# A helical minibinder for a scallop ARF6-like protein

Let's begin with a tryptophan. It lies on a strand of our target, an ADP-ribosylation factor 6-like protein from the scallop family Pectinidae, and forms an aromatic patch with a phenylalanine and a tyrosine. Facing it is a 64-residue minibinder.

Here is the target: MGMLSTKICGEEDVFLKLLMLGLDNAGKTTILYRIVQNEMVKTCPTAGFNVEMVTPCNGVNLSVWDVGGQRQLRPIWIHYISGTRGLIYVVDSSDRKRMPEAAEELFRILNSPDMSASCPLLVLANKTDMPNAMESSEIIDILNLQSVRKRKWLVQSCCAKTGKGVHEAVTELGRLVKEHKT

And the starting binder: MSDFEVMKRLMQIHIELHQNPGDKKIKKKQKKRLRKLIRETENPALREKLKRIYKEDFGEDFKQ

Folding the sequences together gives this model.
Amino acid sequence: MGMLSTKICGEEDVFLKLLMLGLDNAGKTTILYRIVQNEMVKTCPTAGFNVEMVTPCNGVNLSVWDVGGQRQLRPIWIHYISGTRGLIYVVDSSDRKRMPEAAEELFRILNSPDMSASCPLLVLANKTDMPNAMESSEIIDILNLQSVRKRKWLVQSCCAKTGKGVHEAVTELGRLVKEHKT
Amino acid sequence: MSDFEVMKRLMQIHIELHQNPGDKKIKKKQKKRLRKLIRETENPALREKLKRIYKEDFGEDFKQ
């Protein structure tokens, strides 16, 4: 069951769980708040993670779990992948130096026994406004996404600072969730 | 307690543990919090998951 039940103001809502992962400084939290409020909002971190409810989003209620990407926090990622209806993996498209690190962490998650083989993957290539930012084709190559055979995946370029590509990311997020049956 | 709240509290526990490795006081506090969380978790499948995590985090089996 990939649904979460919450009780807010005496109401009980069912939200499908999305997990947002990525290295520190990839821009995950900025993307999250662009999705929620379509504005750049100063984050209020509560011990290195954020959870936001996105309703409605392409006809579904979603909870997005933005988990801290600092090295010391990455070991906890695996405990939160069970029941996830979609994985959002954010990369800094301007930081070639860290792309091998990002790839390593991505495949550690994708290869986890707790990750559903059919859970869709959305790679958000953030910071496309930066000098020498990688094109989507280069990101696909460096992350070795072509080796991912049974899982649906997509790369979406974006810039959380300006909002460019964020609407497209939300649209793809909703589509991926609708296609995932578990 | 809802499964959503359980997972939120688990994440708070893990973040404290992993941001403060080697801190005996924090480890003791988070161990106590996880024990309480296990006892308060109503969903049997989730409770068993938490017990497995307890062993991974602290190197010992959970005992009520």

Every structure and every shift in binding we discuss comes from computation, not from experiment.

The binder's first helix runs across the target's Phe49, Trp65 and Tyr80 and on toward Leu73 and Ile76, while its third helix meets the target's His79. Each design is made from the baseline, the best binder so far, and compared with it.

## The first helix over the aromatic patch

We start by changing glutamine 12 to arginine, and predicted binding is about the same. Both side chains lie against the target's Phe49. Each has a hydrocarbon stem that can rest on a ring, so the charged tip may matter little. We keep glutamine for now.

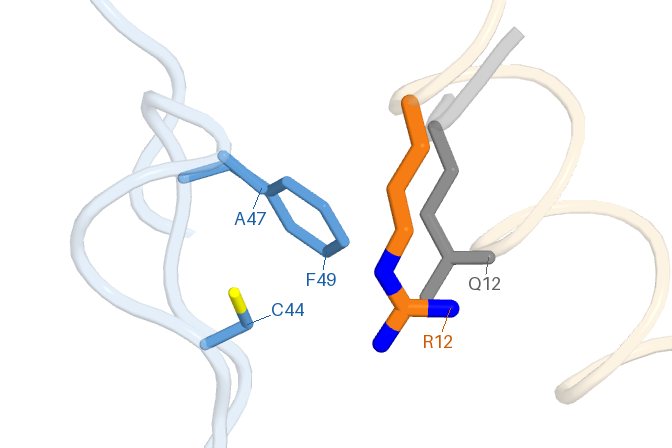
Glutamine 12 to arginine near the target's Ala47 and Phe49, with the old side chain gray, the new one orange and target residues blue. Only one of the repeated predictions is pictured each time, with dashes for its possible hydrogen bonds; the text follows the consensus of the predictions, so the two can differ.

One turn earlier, changing lysine 8 to leucine also leaves the ranking essentially unmoved. Lysine touches the target's Trp65, and leucine adds Phe49 and Val51. The wider hydrophobic contact brings no evident gain, so lysine stays.

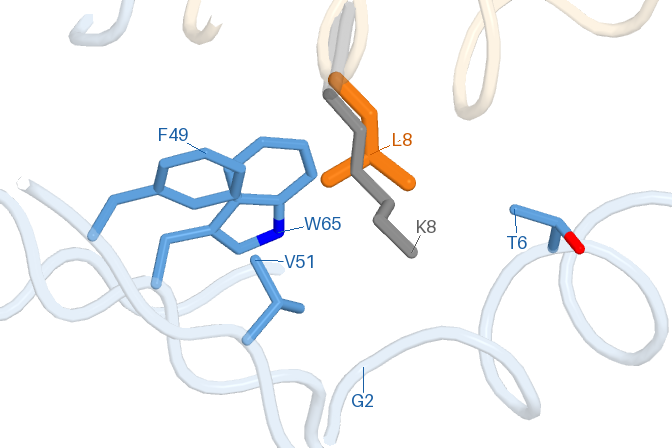
Lysine 8 to leucine, with the target's Phe49, Val51 and Trp65.

The next edit, methionine 11 to arginine, is predicted to impair binding severely. Methionine nestles among the target's Phe49, Trp65, Val67 and Tyr80, and its backbone hydrogen-bonds to that tyrosine. With arginine, no reliable complex emerges. The likely problem is burying a charge among nonpolar groups.

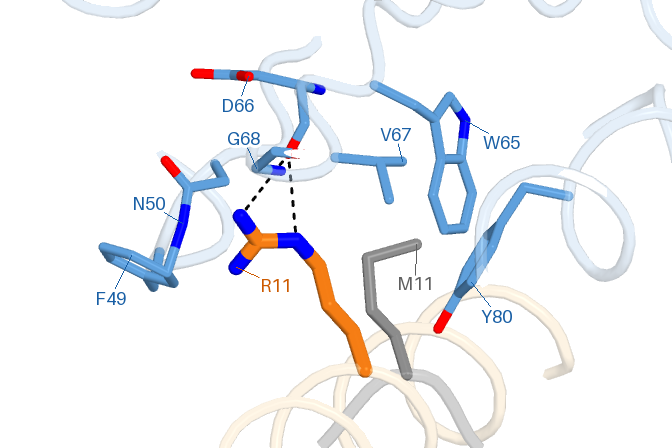
Methionine 11 to arginine, amid the target's Phe49, Trp65, Val67 and Tyr80.

Further along the helix, glutamate 16 to lysine makes no appreciable difference in silico. Neither residue keeps up contact with the target, which probably explains why reversing the charge is tolerated. The baseline stands.

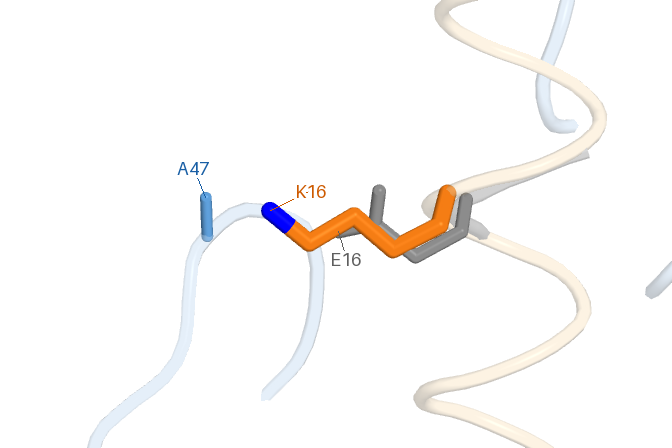
Glutamate 16 to lysine, with the target's Ala47.

Now take three edits together: leucine 10 to valine, isoleucine 15 to leucine and lysine 49 to histidine. This design ranks far lower. In the baseline, Leu10 leans on the target's Tyr80, and Ile15 covers its Ala47, Gly48, Phe49 and Leu73. From the third helix, the binder's Lys49 hydrogen-bonds to the backbone of the target's His79. Altered branching or histidine's shorter reach could disturb these contacts, but the new placement is uncertain and we cannot single out a cause.

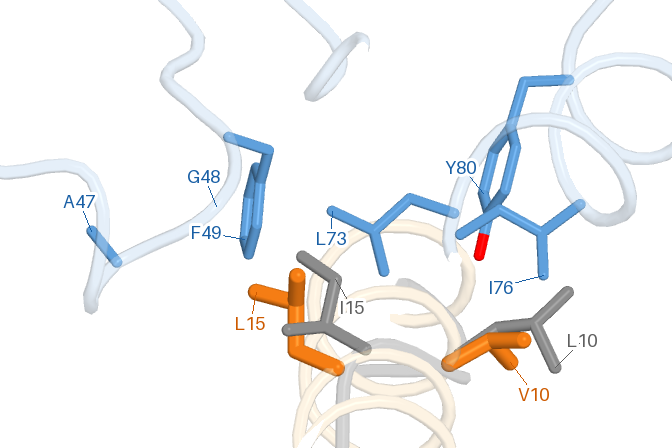
Isoleucine 15 to leucine and leucine 10 to valine, with the target's Phe49, Leu73 and Tyr80.

Changing methionine 11 to glutamine is predicted to weaken binding greatly, and again no dependable pose appears. Glutamine is uncharged and close to methionine in size, but it would bring a polar amide against the target's Phe49, Trp65 and Val67. Together with arginine, it suggests that this pocket disfavors polarity, charged or not. We hold on to methionine.

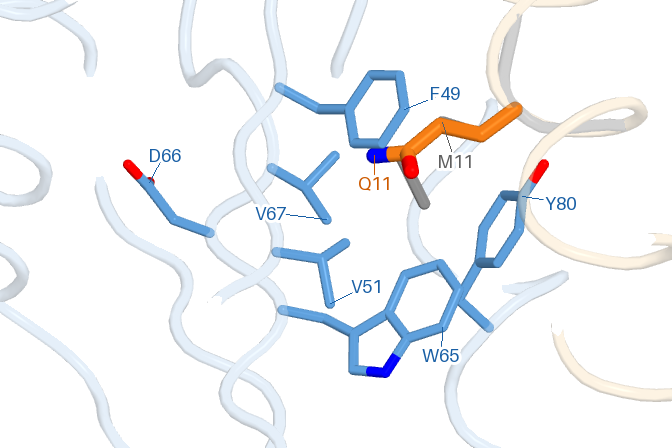
Methionine 11 to glutamine, laid onto the earlier design's pose, with the target's Phe49, Trp65, Val67 and Tyr80.

## Around the target's Ile76, His79 and Tyr80

With the edit histidine 14 to tyrosine, the design underperforms in silico. This first-helix histidine sits against the target's Ile76 and His79. Tyrosine's larger ring may be hard to accommodate there, although the model leaves its position unresolved.

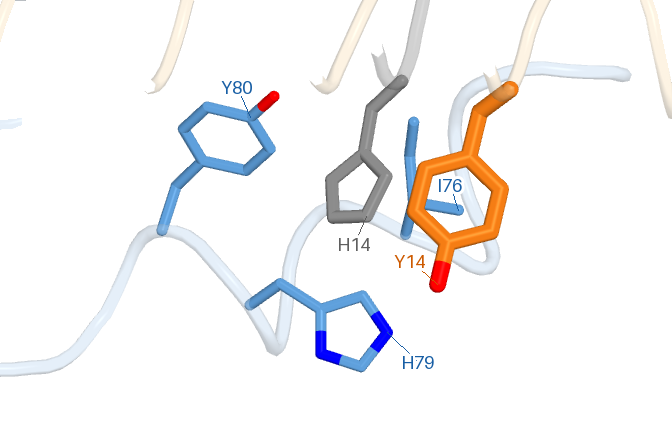
Histidine 14 to tyrosine, with the target's Ile76, His79 and Tyr80.

Next come serine 2 to alanine, leucine 10 to phenylalanine and isoleucine 53 to proline, which together are predicted to bind worse. The binder's Ser2 lies in a loop with no lasting target contact, Leu10 meets the target's Tyr80, and Ile53 rests on its His79. Proline could disrupt the third helix, and phenylalanine adds bulk. With no trustworthy pose, either remains a suspect.

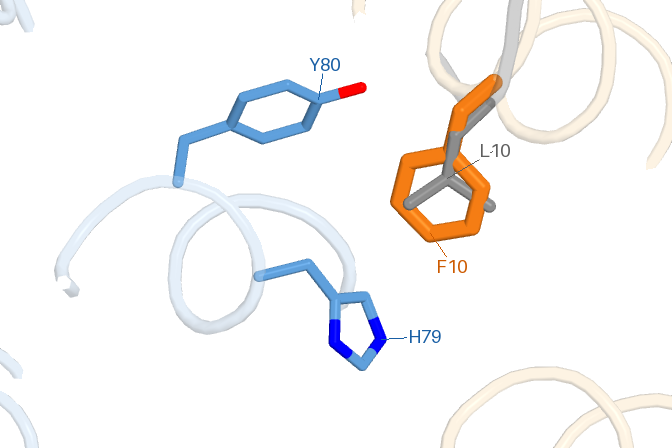
Leucine 10 to phenylalanine, with the target's His79 and Tyr80.

A design combining isoleucine 15 to tryptophan, histidine 18 to serine and glutamate 56 to serine ranks much lower, and its docking is uncertain. Tryptophan may be too large for Ile15's place against the target's Gly48 and Phe49. The binder's His18 hydrogen-bonds to the backbone of the target's Gln72 and touches Pro75 and Ile76, a reach serine would struggle to match. Glu56, on the third helix, only grazes the target's His79. These effects cannot be separated, and the starting binder remains our baseline.

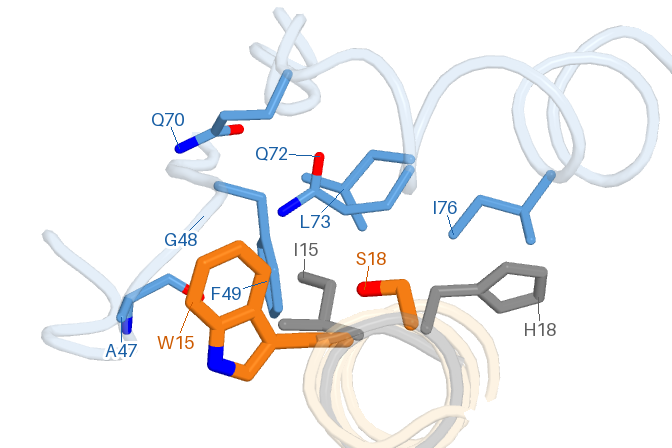
Isoleucine 15 to tryptophan and histidine 18 to serine, with the target's Gly48, Phe49, Gln72 and Ile76.

## The middle of the first helix

Here we change methionine 11 to leucine, glutamine 12 to arginine and isoleucine 15 to valine. The combination is predicted to improve binding and becomes the baseline. Leu11 keeps methionine's nonpolar neighbors and the backbone hydrogen bond to the target's Tyr80, and Arg12 still lies on Phe49. The smaller Val15 retains the target's Gly48 and Phe49 but gives up Ala47 and Leu73, while the binder's His18 slips off Pro75.

So a better rank need not mean more contact. Arginine alone changed little, which points toward leucine, valine or the combination. Perhaps these compact hydrophobic side chains seat the helix more comfortably.

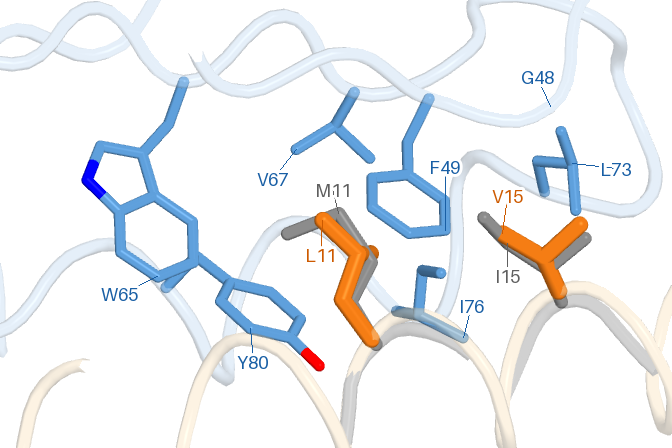
Methionine 11 to leucine and isoleucine 15 to valine, with the target's Gly48, Phe49, Trp65 and Tyr80.

On this new baseline, arginine 12 to histidine has little effect on predicted binding. Histidine lies on the target's Phe49, as arginine and glutamine do, so the position seems accommodating. Arginine carries forward.

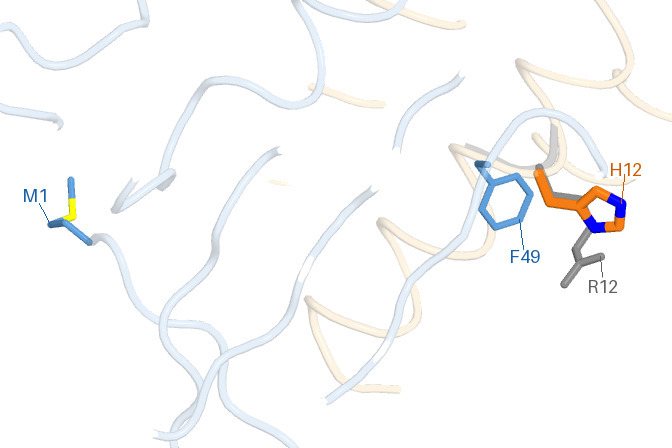
Arginine 12 to histidine, with the target's Met1 and Phe49.

The design with histidine 14 to glutamine outperforms the baseline in silico and replaces it. Glutamine keeps contact with the target's Ile76 but leaves His79, against which the binder's Lys49 now settles. A slim, flexible side chain may leave room for the third helix, a reading that also fits the poorer showing of bulky tyrosine.

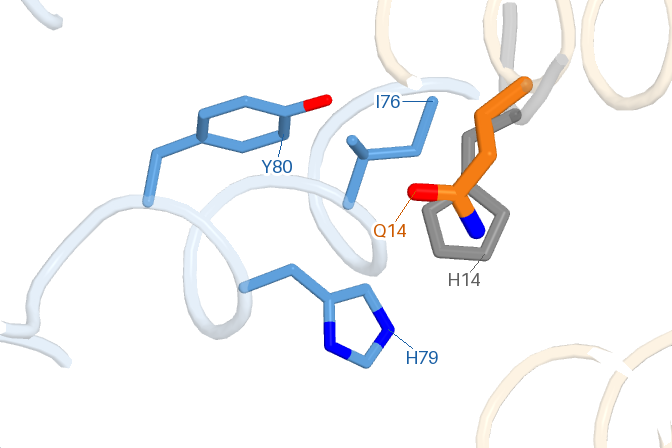
Histidine 14 to glutamine, with the target's Ile76, His79 and Tyr80.

## The flanks of the interface

We now combine methionine 7 to alanine, glutamine 19 to aspartate and lysine 55 to arginine. The design is predicted to bind far worse, with no convincing pose. In the baseline, Met7 lies against the target's Trp65 and Tyr80, and alanine would remove most of that side chain. Gln19, further along the first helix, touches the target's Leu73, an unpromising neighbor for aspartate's charge. Lys55, on the third helix, has no persistent target contact. The first two edits look likelier causes, but neither is tested alone.

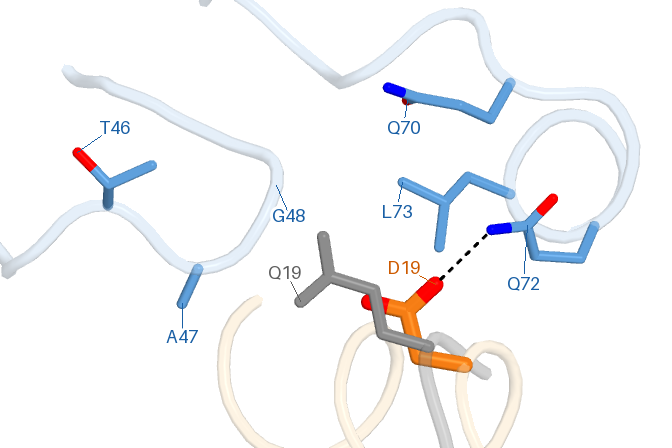
Glutamine 19 to aspartate, with the target's Ala47, Gln72 and Leu73.

Lysine 8 to glutamine, leucine 10 to phenylalanine and glutamate 16 to serine together rank lower, so the baseline holds. Gln8 still touches the target's Trp65, and Ser16 stays clear of the target. Phe10 adds the target's His79 to its contact with Tyr80, and the binder's His18 regains Pro75. These contacts do not explain the decline. Both designs containing Phe10 underperform, though always with other edits present.

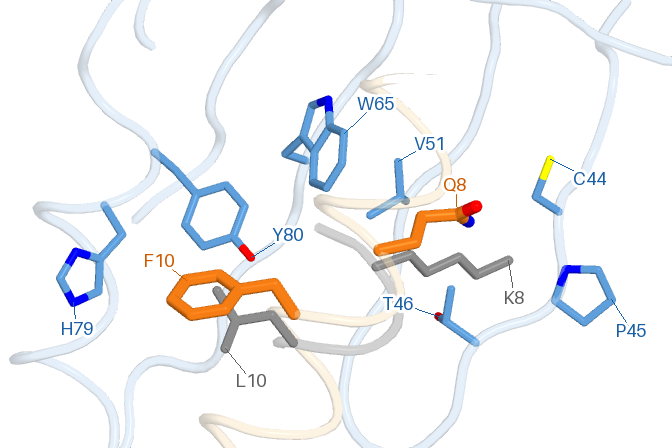
Lysine 8 to glutamine and leucine 10 to phenylalanine, with the target's Trp65, His79 and Tyr80.

On the third helix, aspartate 57 to glutamate is predicted to strengthen binding, and we adopt it. Neither residue holds a contact with the target. Elsewhere, the binder's Gln14 and the backbone of its Leu10 gain hydrogen bonds to the target's Tyr80, while Lys8 leaves Trp65. Glutamate generally suits helices better than aspartate, so it may act indirectly by steadying the binder.

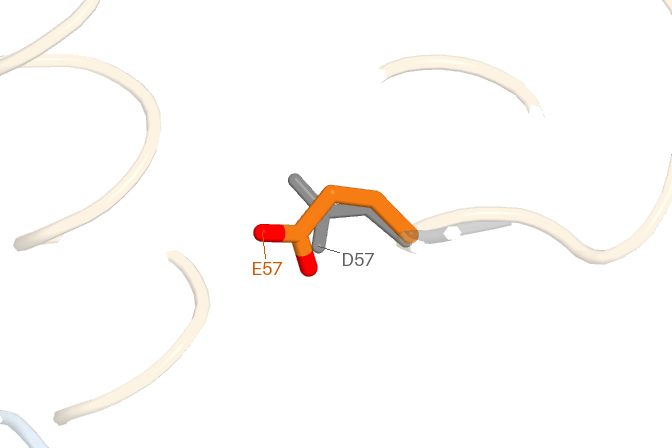
Aspartate 57 to glutamate, with no target residue close enough to be drawn.

## The whole interface

That design is the best overall. It carries Leu11, Arg12, Gln14, Val15 and Glu57, ranks far higher than the start, and has a confidently modelled interface.

Its sequence is: MSDFEVMKRLLRIQVELHQNPGDKKIKKKQKKRLRKLIRETENPALREKLKRIYKEEFGEDFKQ

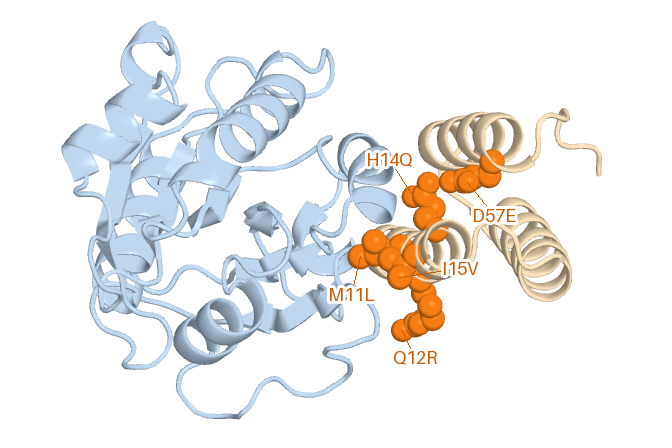
The final complex, with the target pale blue, the binder pale orange and side chains that differ from the start as orange spheres.

What does this target want? The predictions favor a nonpolar stripe along the binder's first helix. Phe4 covers the target's Val51, Met53 and Trp65, Met7 and Leu10 meet Tyr80, and Leu11 fills the pocket beside Phe49, Trp65 and Val67. Compact Val15 lies over Gly48, Phe49 and, in the final model, Leu73.

Around that stripe, they favor polar partners: a slender Gln14 that hydrogen-bonds to the target's Tyr80, and His18 reaching the backbone of Gln72. On the third helix, the binder's Lys49, Ile53 and Glu56 gather around the target's His79, with glutamate preferred at 57. Binder positions 8, 12 and 16 tolerate the single edits tried.

The predictions argue most clearly against a polar or charged side chain at binder position 11, and also against tyrosine at 14. More tentatively, since the evidence comes from combined edits, they discourage large rings at 10 and 15, trimming Met7 or His18, aspartate at 19 and proline within the third helix.